The target is a putative hydroxyacyl-(acyl carrier protein) dehydratase. Its binding site combines the edge of a β-sheet with neighbouring helices and loops, and the binder is a 72-residue minibinder with three strands and a helix.

Target sequence: MNIQEVMDILPHRYPFLMIDRVTQIEPGTSAIGYKLISHNEWFMSGASTFMPDSLIIEALAQLGAFTAVQSQQGGLGFLSSLKGVESMGRAYAGDKLELSYEVLRSKKGFTIGKGEASVDGRVILRADEIMIYTAS

Starting binder: MDFSELVLLVLVVGSSEEDAKRRGKRKAKRMFRQIVGNDEDLSDDDIEAEVLHLDRIGPGRYVLLVKSKIKQ

This is the structural model for those sequences.
Amino acid sequence: MNIQEVMDILPHRYPFLMIDRVTQIEPGTSAIGYKLISHNEWFMSGASTFMPDSLIIEALAQLGAFTAVQSQQGGLGFLSSLKGVESMGRAYAGDKLELSYEVLRSKKGFTIGKGEASVDGRVILRADEIMIYTAS
Amino acid sequence: MDFSELVLLVLVVGSSEEDAKRRGKRKAKRMFRQIVGNDEDLSDDDIEAEVLHLDRIGPGRYVLLVKSKIKQ
């Protein structure tokens, strides 16, 4: 799934689209994707060369929306709640940020899943619960 | 739409972390009203906002995750 296809699904994409590619989708179960972090990202400022945690969290939420969208016409997805966010490292310019979202449960338009971001196999951020609301 | 709360990513310019939180909550409430208040007239007093996460990305520049919901 390329960047334009990702943009057609997510409701709050500009300027906050944080996913370059979604590589696996198991509907209702999980999604995997990545972001290639460039030196020219809008969130880089001089001496800072890492992606802020709030943007990594947003990327995981965007990824989670793909587990809940079953229609070919797409749908609206919104981040509604976060629990248990733990930051364990940084993703720097030049890194490939690997993202995963695994569904724990879902009901009536809400999906709760856990999120994980890693670089070179090293987990840098984990969220115990990321709740997404999707309307169809 | 059938939801009562959202966590919104906002960018703000602020003179301090405290100022950025205040500005971020205000901006998140405006965004929340635009998303949720289709046929209803919601004011800032109808909405609760809580900063869940804040990152400084440059001089006076902040990115926040702000939870907003309709008060009961």

All structures and binding effects here are predicted by computation, not measured in a lab. Each mutant is built on, and compared with, the best design so far, called the working design. Edits are always to the binder.

One change is made to the binder, Glu5→Gln, and the predicted outcome for binding is an improvement. Glu5, on strand 1, only grazes target Ser80 and Ser81. Gln5 hydrogen-bonds to target Ser80 through its own backbone and also bonds to that serine's backbone. A neutral amide can both donate and accept hydrogen bonds, which probably suits this strand edge better than a carboxylate does. The edit is kept.

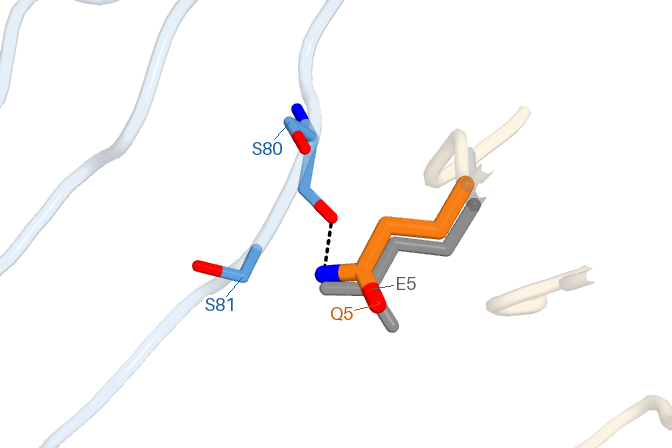
Glu5→Gln beside target Ser80 and Ser81, with the old side chain gray, the new one orange and target residues blue. Throughout, dashed lines are the polar contacts of just the one model drawn; only those that persist from model to model count as bonds in the text.

With Val7→Met + Leu8→Met + Leu11→Ile, the binder is predicted to underperform the working design badly. All three lie on strand 1. Val7 pairs backbone to backbone with target Leu79 and packs along Leu79 to Ser81, Leu11 rests on target Trp42, and Leu8 has no steady partner. The mutant cannot be placed reliably. A longer, unbranched residue at position 7 may disturb the pairing, but no edit is tested alone. All are dropped.

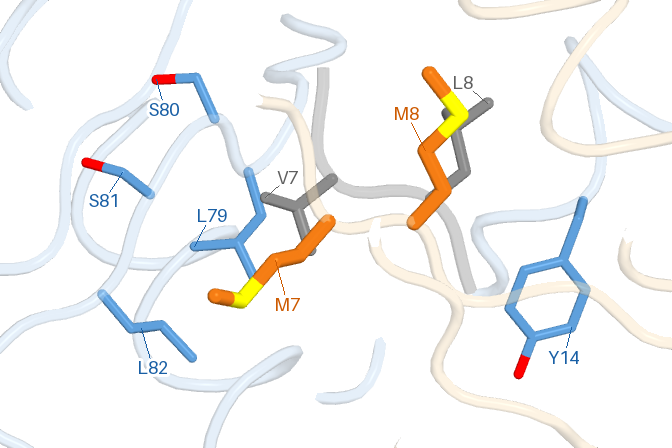
Val7→Met + Leu8→Met near target Tyr14 and Leu79 to Leu82.

Val13→Thr + His53→Val makes predicted binding stronger. On strand 1, Thr13 gives up the valine's contact with target Met7. On strand 2, His53 lay against target Ile57 and Val85, whereas Val53 sits on target Ser54. The pose shifts, bringing binder Leu9 onto target Glu58 and binder Val63 onto target Leu55. A smaller, strand-friendly valine may let the sheet settle better, though the credit belongs to the pair. Both edits carry forward.

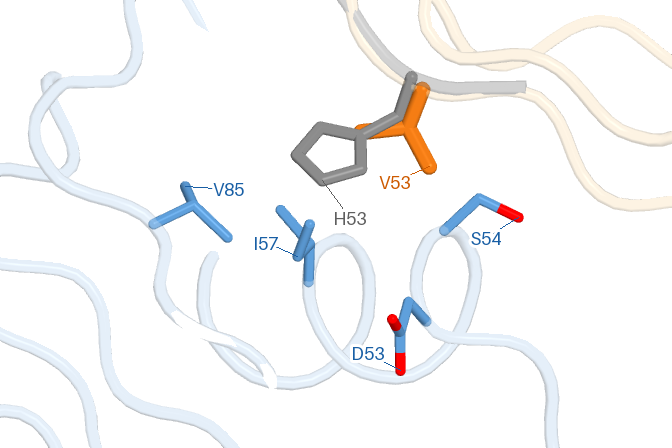
His53→Val among target Asp53, Ser54, Ile57 and Val85.

The next mutant carries Leu6→Tyr + Ile35→Tyr + Asp55→His, and the computed outcome is a steep decline. Leu6 on strand 1 and Ile35 on the helix both lean on target Phe78. Asp55, on strand 2, touches target Pro52 and hydrogen-bonds to the backbone and side chain of target Ser54. No dependable pose emerges. The tyrosines could crowd the phenylalanine, or the histidine could spoil the hydrogen bonds. The working design stands.

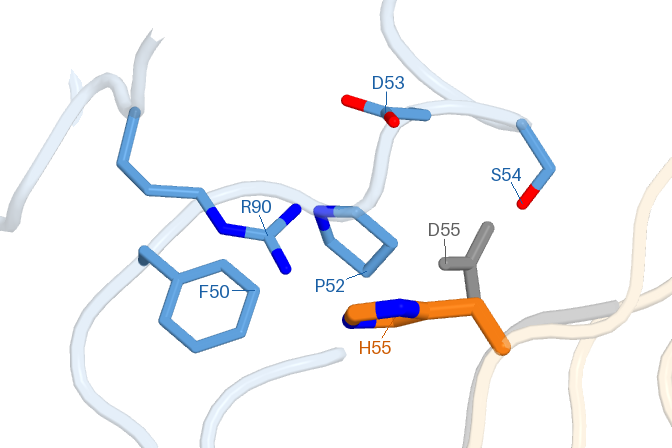
Asp55→His, laid onto the earlier pose, near target Pro52, Asp53 and Ser54.

Assessed with Leu9→Trp + Gln34→Ala + Leu65→Phe, the binder falls far below the working design in predicted binding. Leu9 on strand 1 meets target Ser54, Leu55 and Glu58, and Leu65 on strand 3 meets target Ser54 and Ile57. Gln34, on the helix, touches target Pro11. The mutant's placement is uncertain, perhaps because aromatic rings do not fit where the leucines meet the target helix. It is discarded.

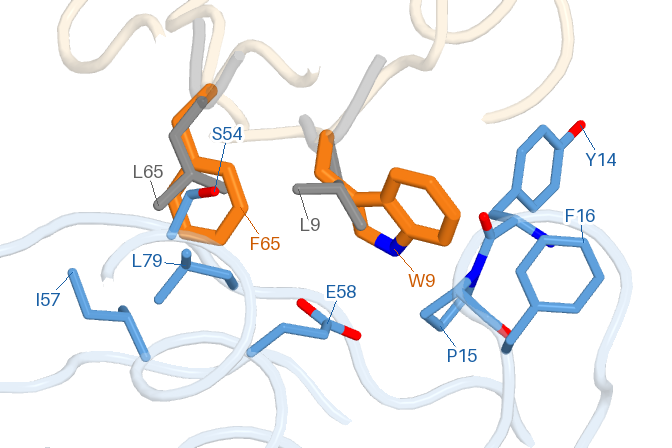
Leu9→Trp + Leu65→Phe around target Ser54, Ile57 and Glu58.

Asp2→Asn + Leu52→Ile + Asp55→Asn makes modelled binding weaker. Loop position 2 still brushes target Phe110 and Tyr133, position 52 on strand 2 still brushes target Leu82, and Asn55 keeps the aspartate's packing and hydrogen bonds. Elsewhere, binder Val63 loses target Trp42. Removing two negative charges may matter, but contacts at the edited positions do not explain the decline. Nothing is kept.

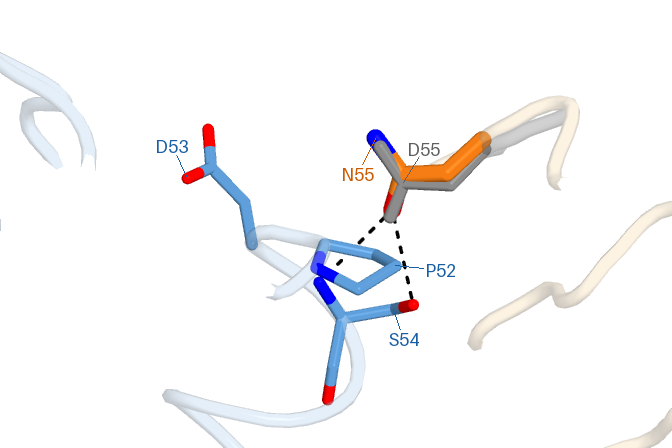
Asp55→Asn beside target Pro52, Asp53 and Ser54.

A single change, Val63→His, brings a large predicted decline. On strand 3, the histidine still lies against target Trp42 and Leu55, as the valine did. Binder Asp55 gains contact with target Asp53, but binder Leu9 loses target Ser54 and Glu58, and binder Ile35 loses target Phe78. A bulkier, polar ring in this hydrophobic patch seems to unsettle the wider interface. Val63 stays.

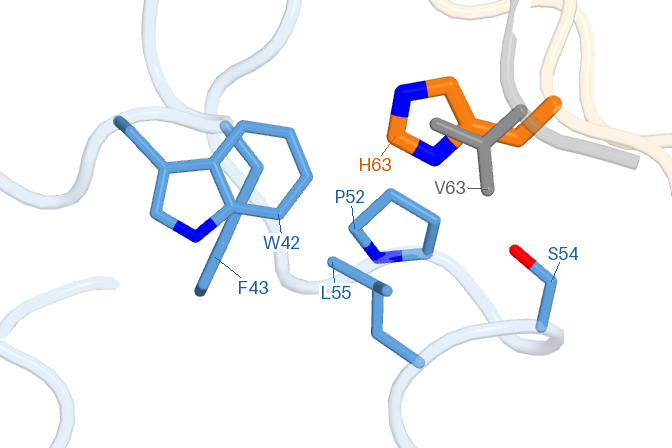
Val63→His near target Trp42, Phe43 and Leu55.

With Asp55→Thr + Val63→Glu, the binder is expected to underperform the working design by a wide margin. No reliable pose is found. Threonine may not reproduce the aspartate's hydrogen bonds to target Ser54, and glutamate would put a charge where valine meets target Trp42 and Leu55. Either could be responsible, and neither is retained.

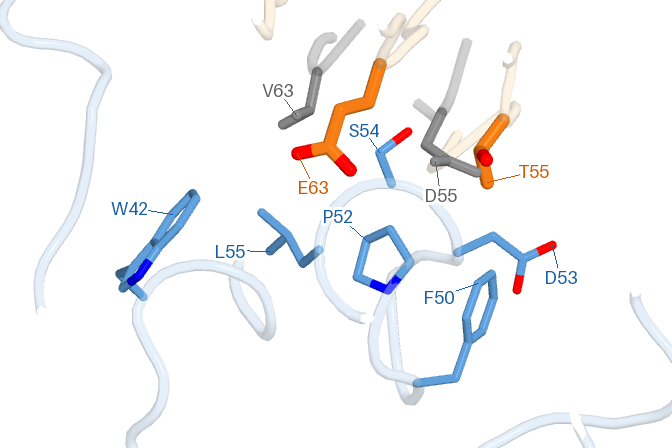
Asp55→Thr + Val63→Glu near target Trp42, Pro52, Ser54 and Leu55.

Val63→Asn makes predicted binding much weaker. The valine's packing gives way to glancing contact with target Trp42, Ser54 and Leu55. Binder Leu9 also loses target Ser54, and binder Ile57 loses target Phe43. Asparagine is close to valine in size, so polarity is a likelier problem than bulk. The edit is dropped.

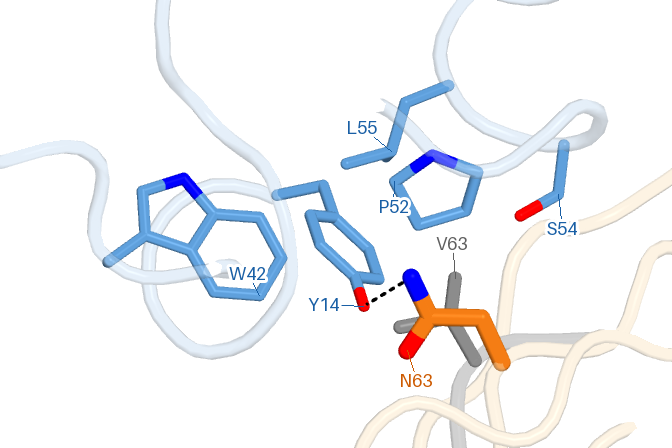
Val63→Asn among target Trp42, Ser54 and Leu55.

The binder next takes Val7→Trp + Lys27→Leu + Ile57→Tyr, and the modelled outcome is a sharp decline. Val7 pairs with the target strand, while Ile57 on strand 2 nestles among target Trp42, Phe43 and Pro52. Lys27, on the helix, has no steady contact. The mutant has no trustworthy pose, plausibly because large rings replace compact side chains at packed positions. It is set aside.

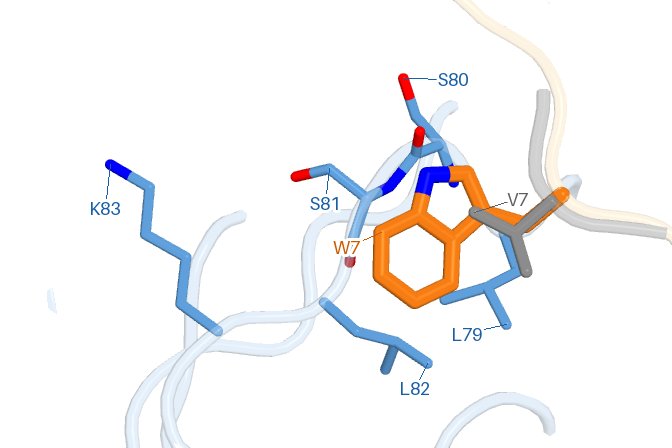
Val7→Trp, laid onto the earlier pose, along target Leu79 to Lys83.

Assessed with Gln5→Leu + Ile57→Leu, the binder trails the working design heavily in the prediction, with no dependable placement. Leucine at position 5 lacks the amide available for bonding to target Ser80. At position 57 it keeps the hydrophobicity but moves the branch point, which may fit target Trp42, Phe43 and Pro52 less well. The effects cannot be separated, and both edits are dropped.

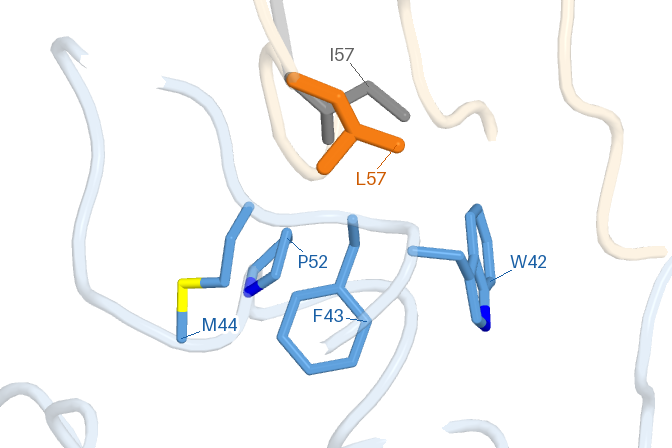
Ile57→Leu, laid onto the earlier pose, near target Trp42, Phe43 and Pro52.

Met1→Ser + Phe3→Val + Glu18→Ala makes computed binding stronger. In the N-terminal loop, Ser1 skims target Tyr133, where Met1 had no steady partner. Val3 keeps the phenylalanine's contact with target Tyr133 but not with Phe78. Helix position 18 has no steady contact either way, and binder Leu9 loses target Glu58. These contacts do not explain the gain. All three edits join the working design.

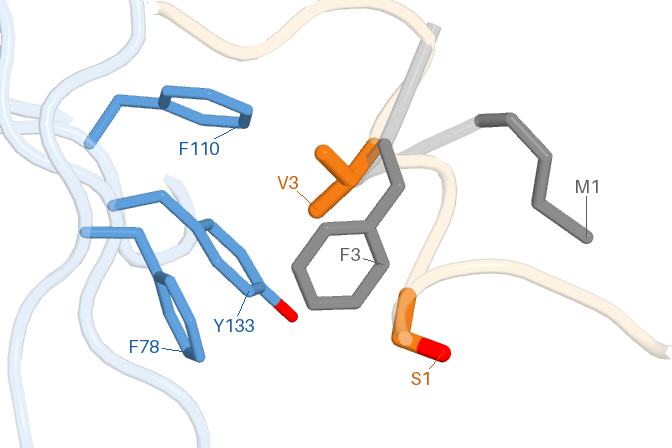
Met1→Ser + Phe3→Val near target Phe78, Phe110 and Tyr133.

A loop change, Asn38→Pro, gives essentially no change in predicted binding. Neither residue holds a contact with the target, and the loop appears to tolerate proline's restricted backbone. The working design keeps Asn38.

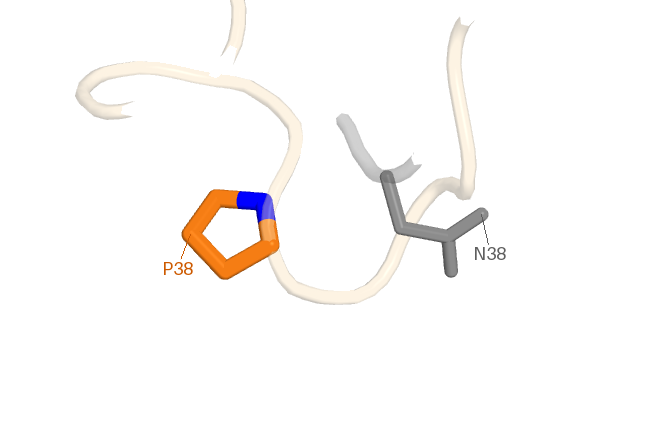
Asn38→Pro, with no target residue close enough to draw.

With Leu52→Pro, the binder is predicted to fall far short of the working design. Leu52 now rests against target Leu82, and the mutant cannot be positioned with confidence. Proline lacks a backbone NH and fits poorly within strands, so damage to binder strand 2 may matter more than the lost packing. Leu52 stays.

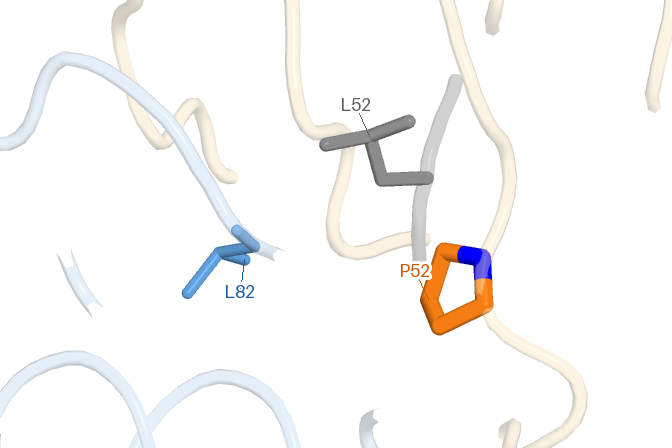
Leu52→Pro, laid onto the earlier pose, beside target Leu82.

Ser1→Met + Ser16→Asp + Met31→Ile leaves predicted binding about the same. Met1 settles on target Phe78 and Tyr133, helix position 31 lets go of target Ile9, and loop position 16 still has no steady partner. Binder Val3 gains target Phe110, binder Val63 trades target Trp42 for Pro52 and Ser54, and binder Arg61 loses its hydrogen bond to target Ser45. Gains and losses may cancel, and the edits are not adopted.

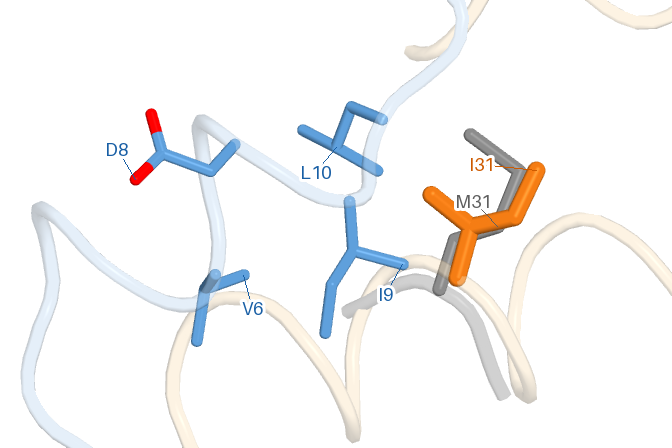
Met31→Ile near target Val6, Asp8, Ile9 and Leu10.

Another mutant carries Ser1→Phe + Ile35→Met + Gly58→Tyr, and the predicted outcome is a large decline. Ile35 sits among target Met1, Val6 and Phe78. Ser1 only skims target Tyr133, as Gly58 on strand 2 does target Ser45. Without a reliable new pose, a poorer fit at position 35 and crowding by either new ring are all possible. None is kept.

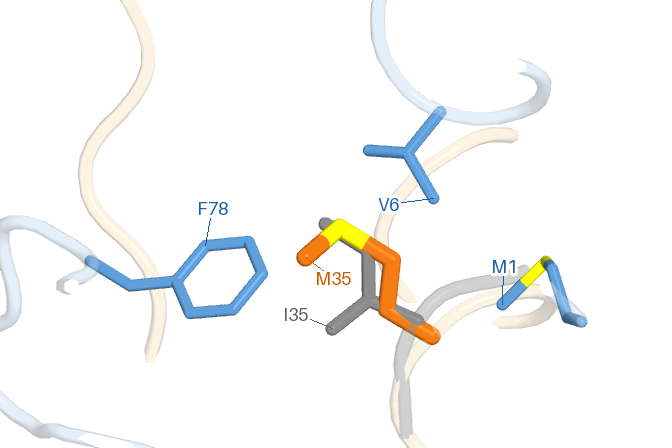
Ile35→Met, laid onto the earlier pose, among target Met1, Val6 and Phe78.

Assessed with Lys27→Trp + Asp55→Met, the binder is computed to underperform the working design severely, and its placement is uncertain. Lys27 only grazes target Asp8, whereas Asp55 now hydrogen-bonds to the target backbone at Asp53 and Ser54, as well as to the serine's side chain. Methionine cannot replace that network, which makes it the likelier culprit, though the tryptophan may contribute. Both are discarded.

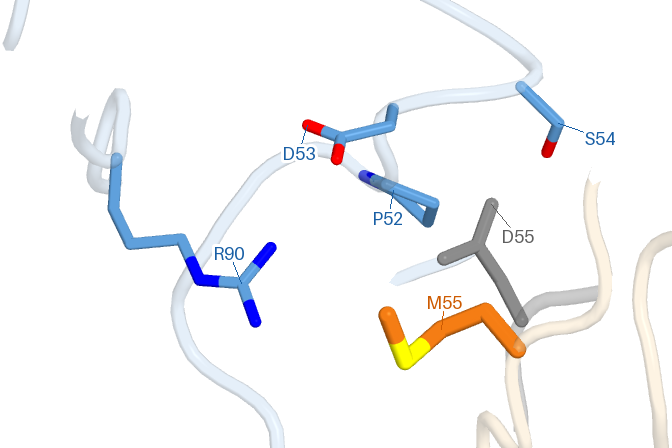
Asp55→Met, laid onto the earlier pose, near target Pro52, Asp53, Ser54 and Arg90.

Gly60→Tyr makes no real difference to modelled binding. This loop position has no steady target contact with either residue, so the ring apparently finds nothing to hold. Binder Arg61 again loses its hydrogen bond to target Ser45 at no evident cost. Gly60 is retained.

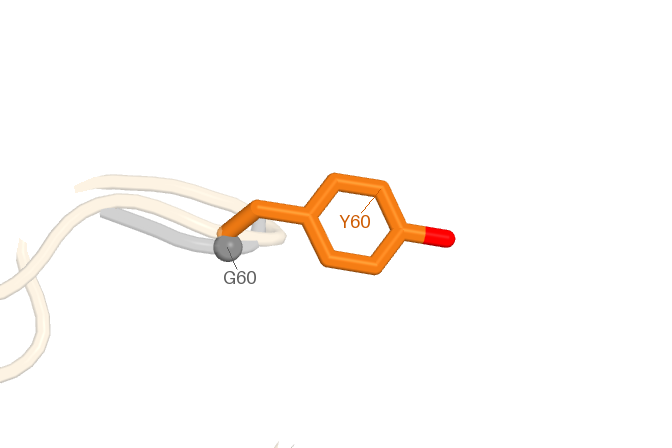
Gly60→Tyr, with no target residue within drawing distance.

The change Val63→Leu yields about the same predicted binding. Leucine keeps the valine's contacts with target Trp42 and Leu55 and adds target Pro52, while binder Leu9 loses target Ser54. Set beside the histidine and asparagine results, this suggests that position 63 needs an aliphatic side chain but has some latitude in size. The working design keeps valine.

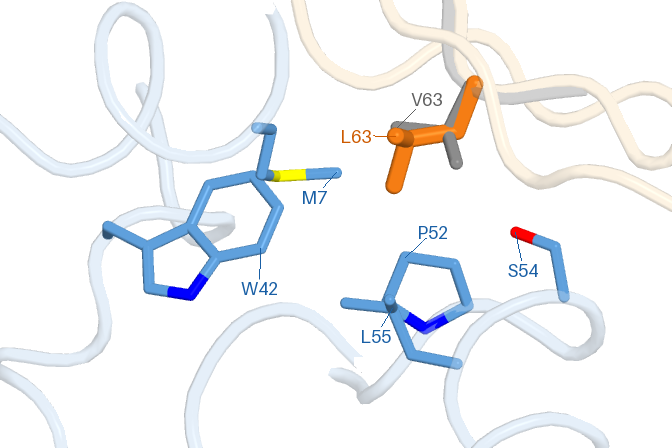
Val63→Leu among target Trp42, Pro52 and Leu55.

The best design overall carries Met1→Ser + Phe3→Val + Glu5→Gln + Val13→Thr + Glu18→Ala + His53→Val. It is predicted to bind far better than the starting binder, with a confidently modelled interface.

Final binder: SDVSQLVLLVLVTGSSEADAKRRGKRKAKRMFRQIVGNDEDLSDDDIEAEVLVLDRIGPGRYVLLVKSKIKQ

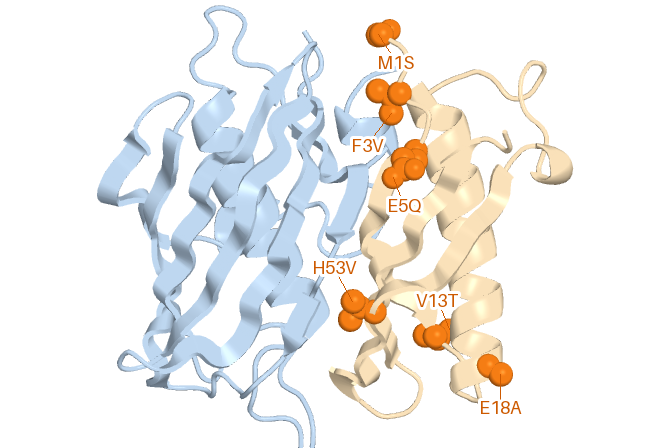
The final complex, with the target pale blue, the binder pale orange and side chains that differ from the start as orange spheres.

For this target, the predictions favor a binder strand running along target Leu79 to Ser81, with Val7 pairing through its backbone and a neutral amide at position 5. They also favor aliphatic packing: binder Leu9, Val53 and Leu65 around target Ser54, binder Leu11, Ile57 and Val63 around target Trp42, and binder Leu6 and Ile35 on target Phe78. Within that packing, binder Asp55 supplies a polar anchor to target Ser54. Every mutant replacing it fares worse, although each carries other edits too.

The clearest things to avoid, on these predictions, are polar residues at binder position 63, where valine or leucine serves, and proline at strand position 52. Large aromatics at the packed aliphatic positions also look unfavorable, on the weaker evidence of combined edits. Binder loop positions 38 and 60 tolerate the substitutions tried but offer no predicted gain.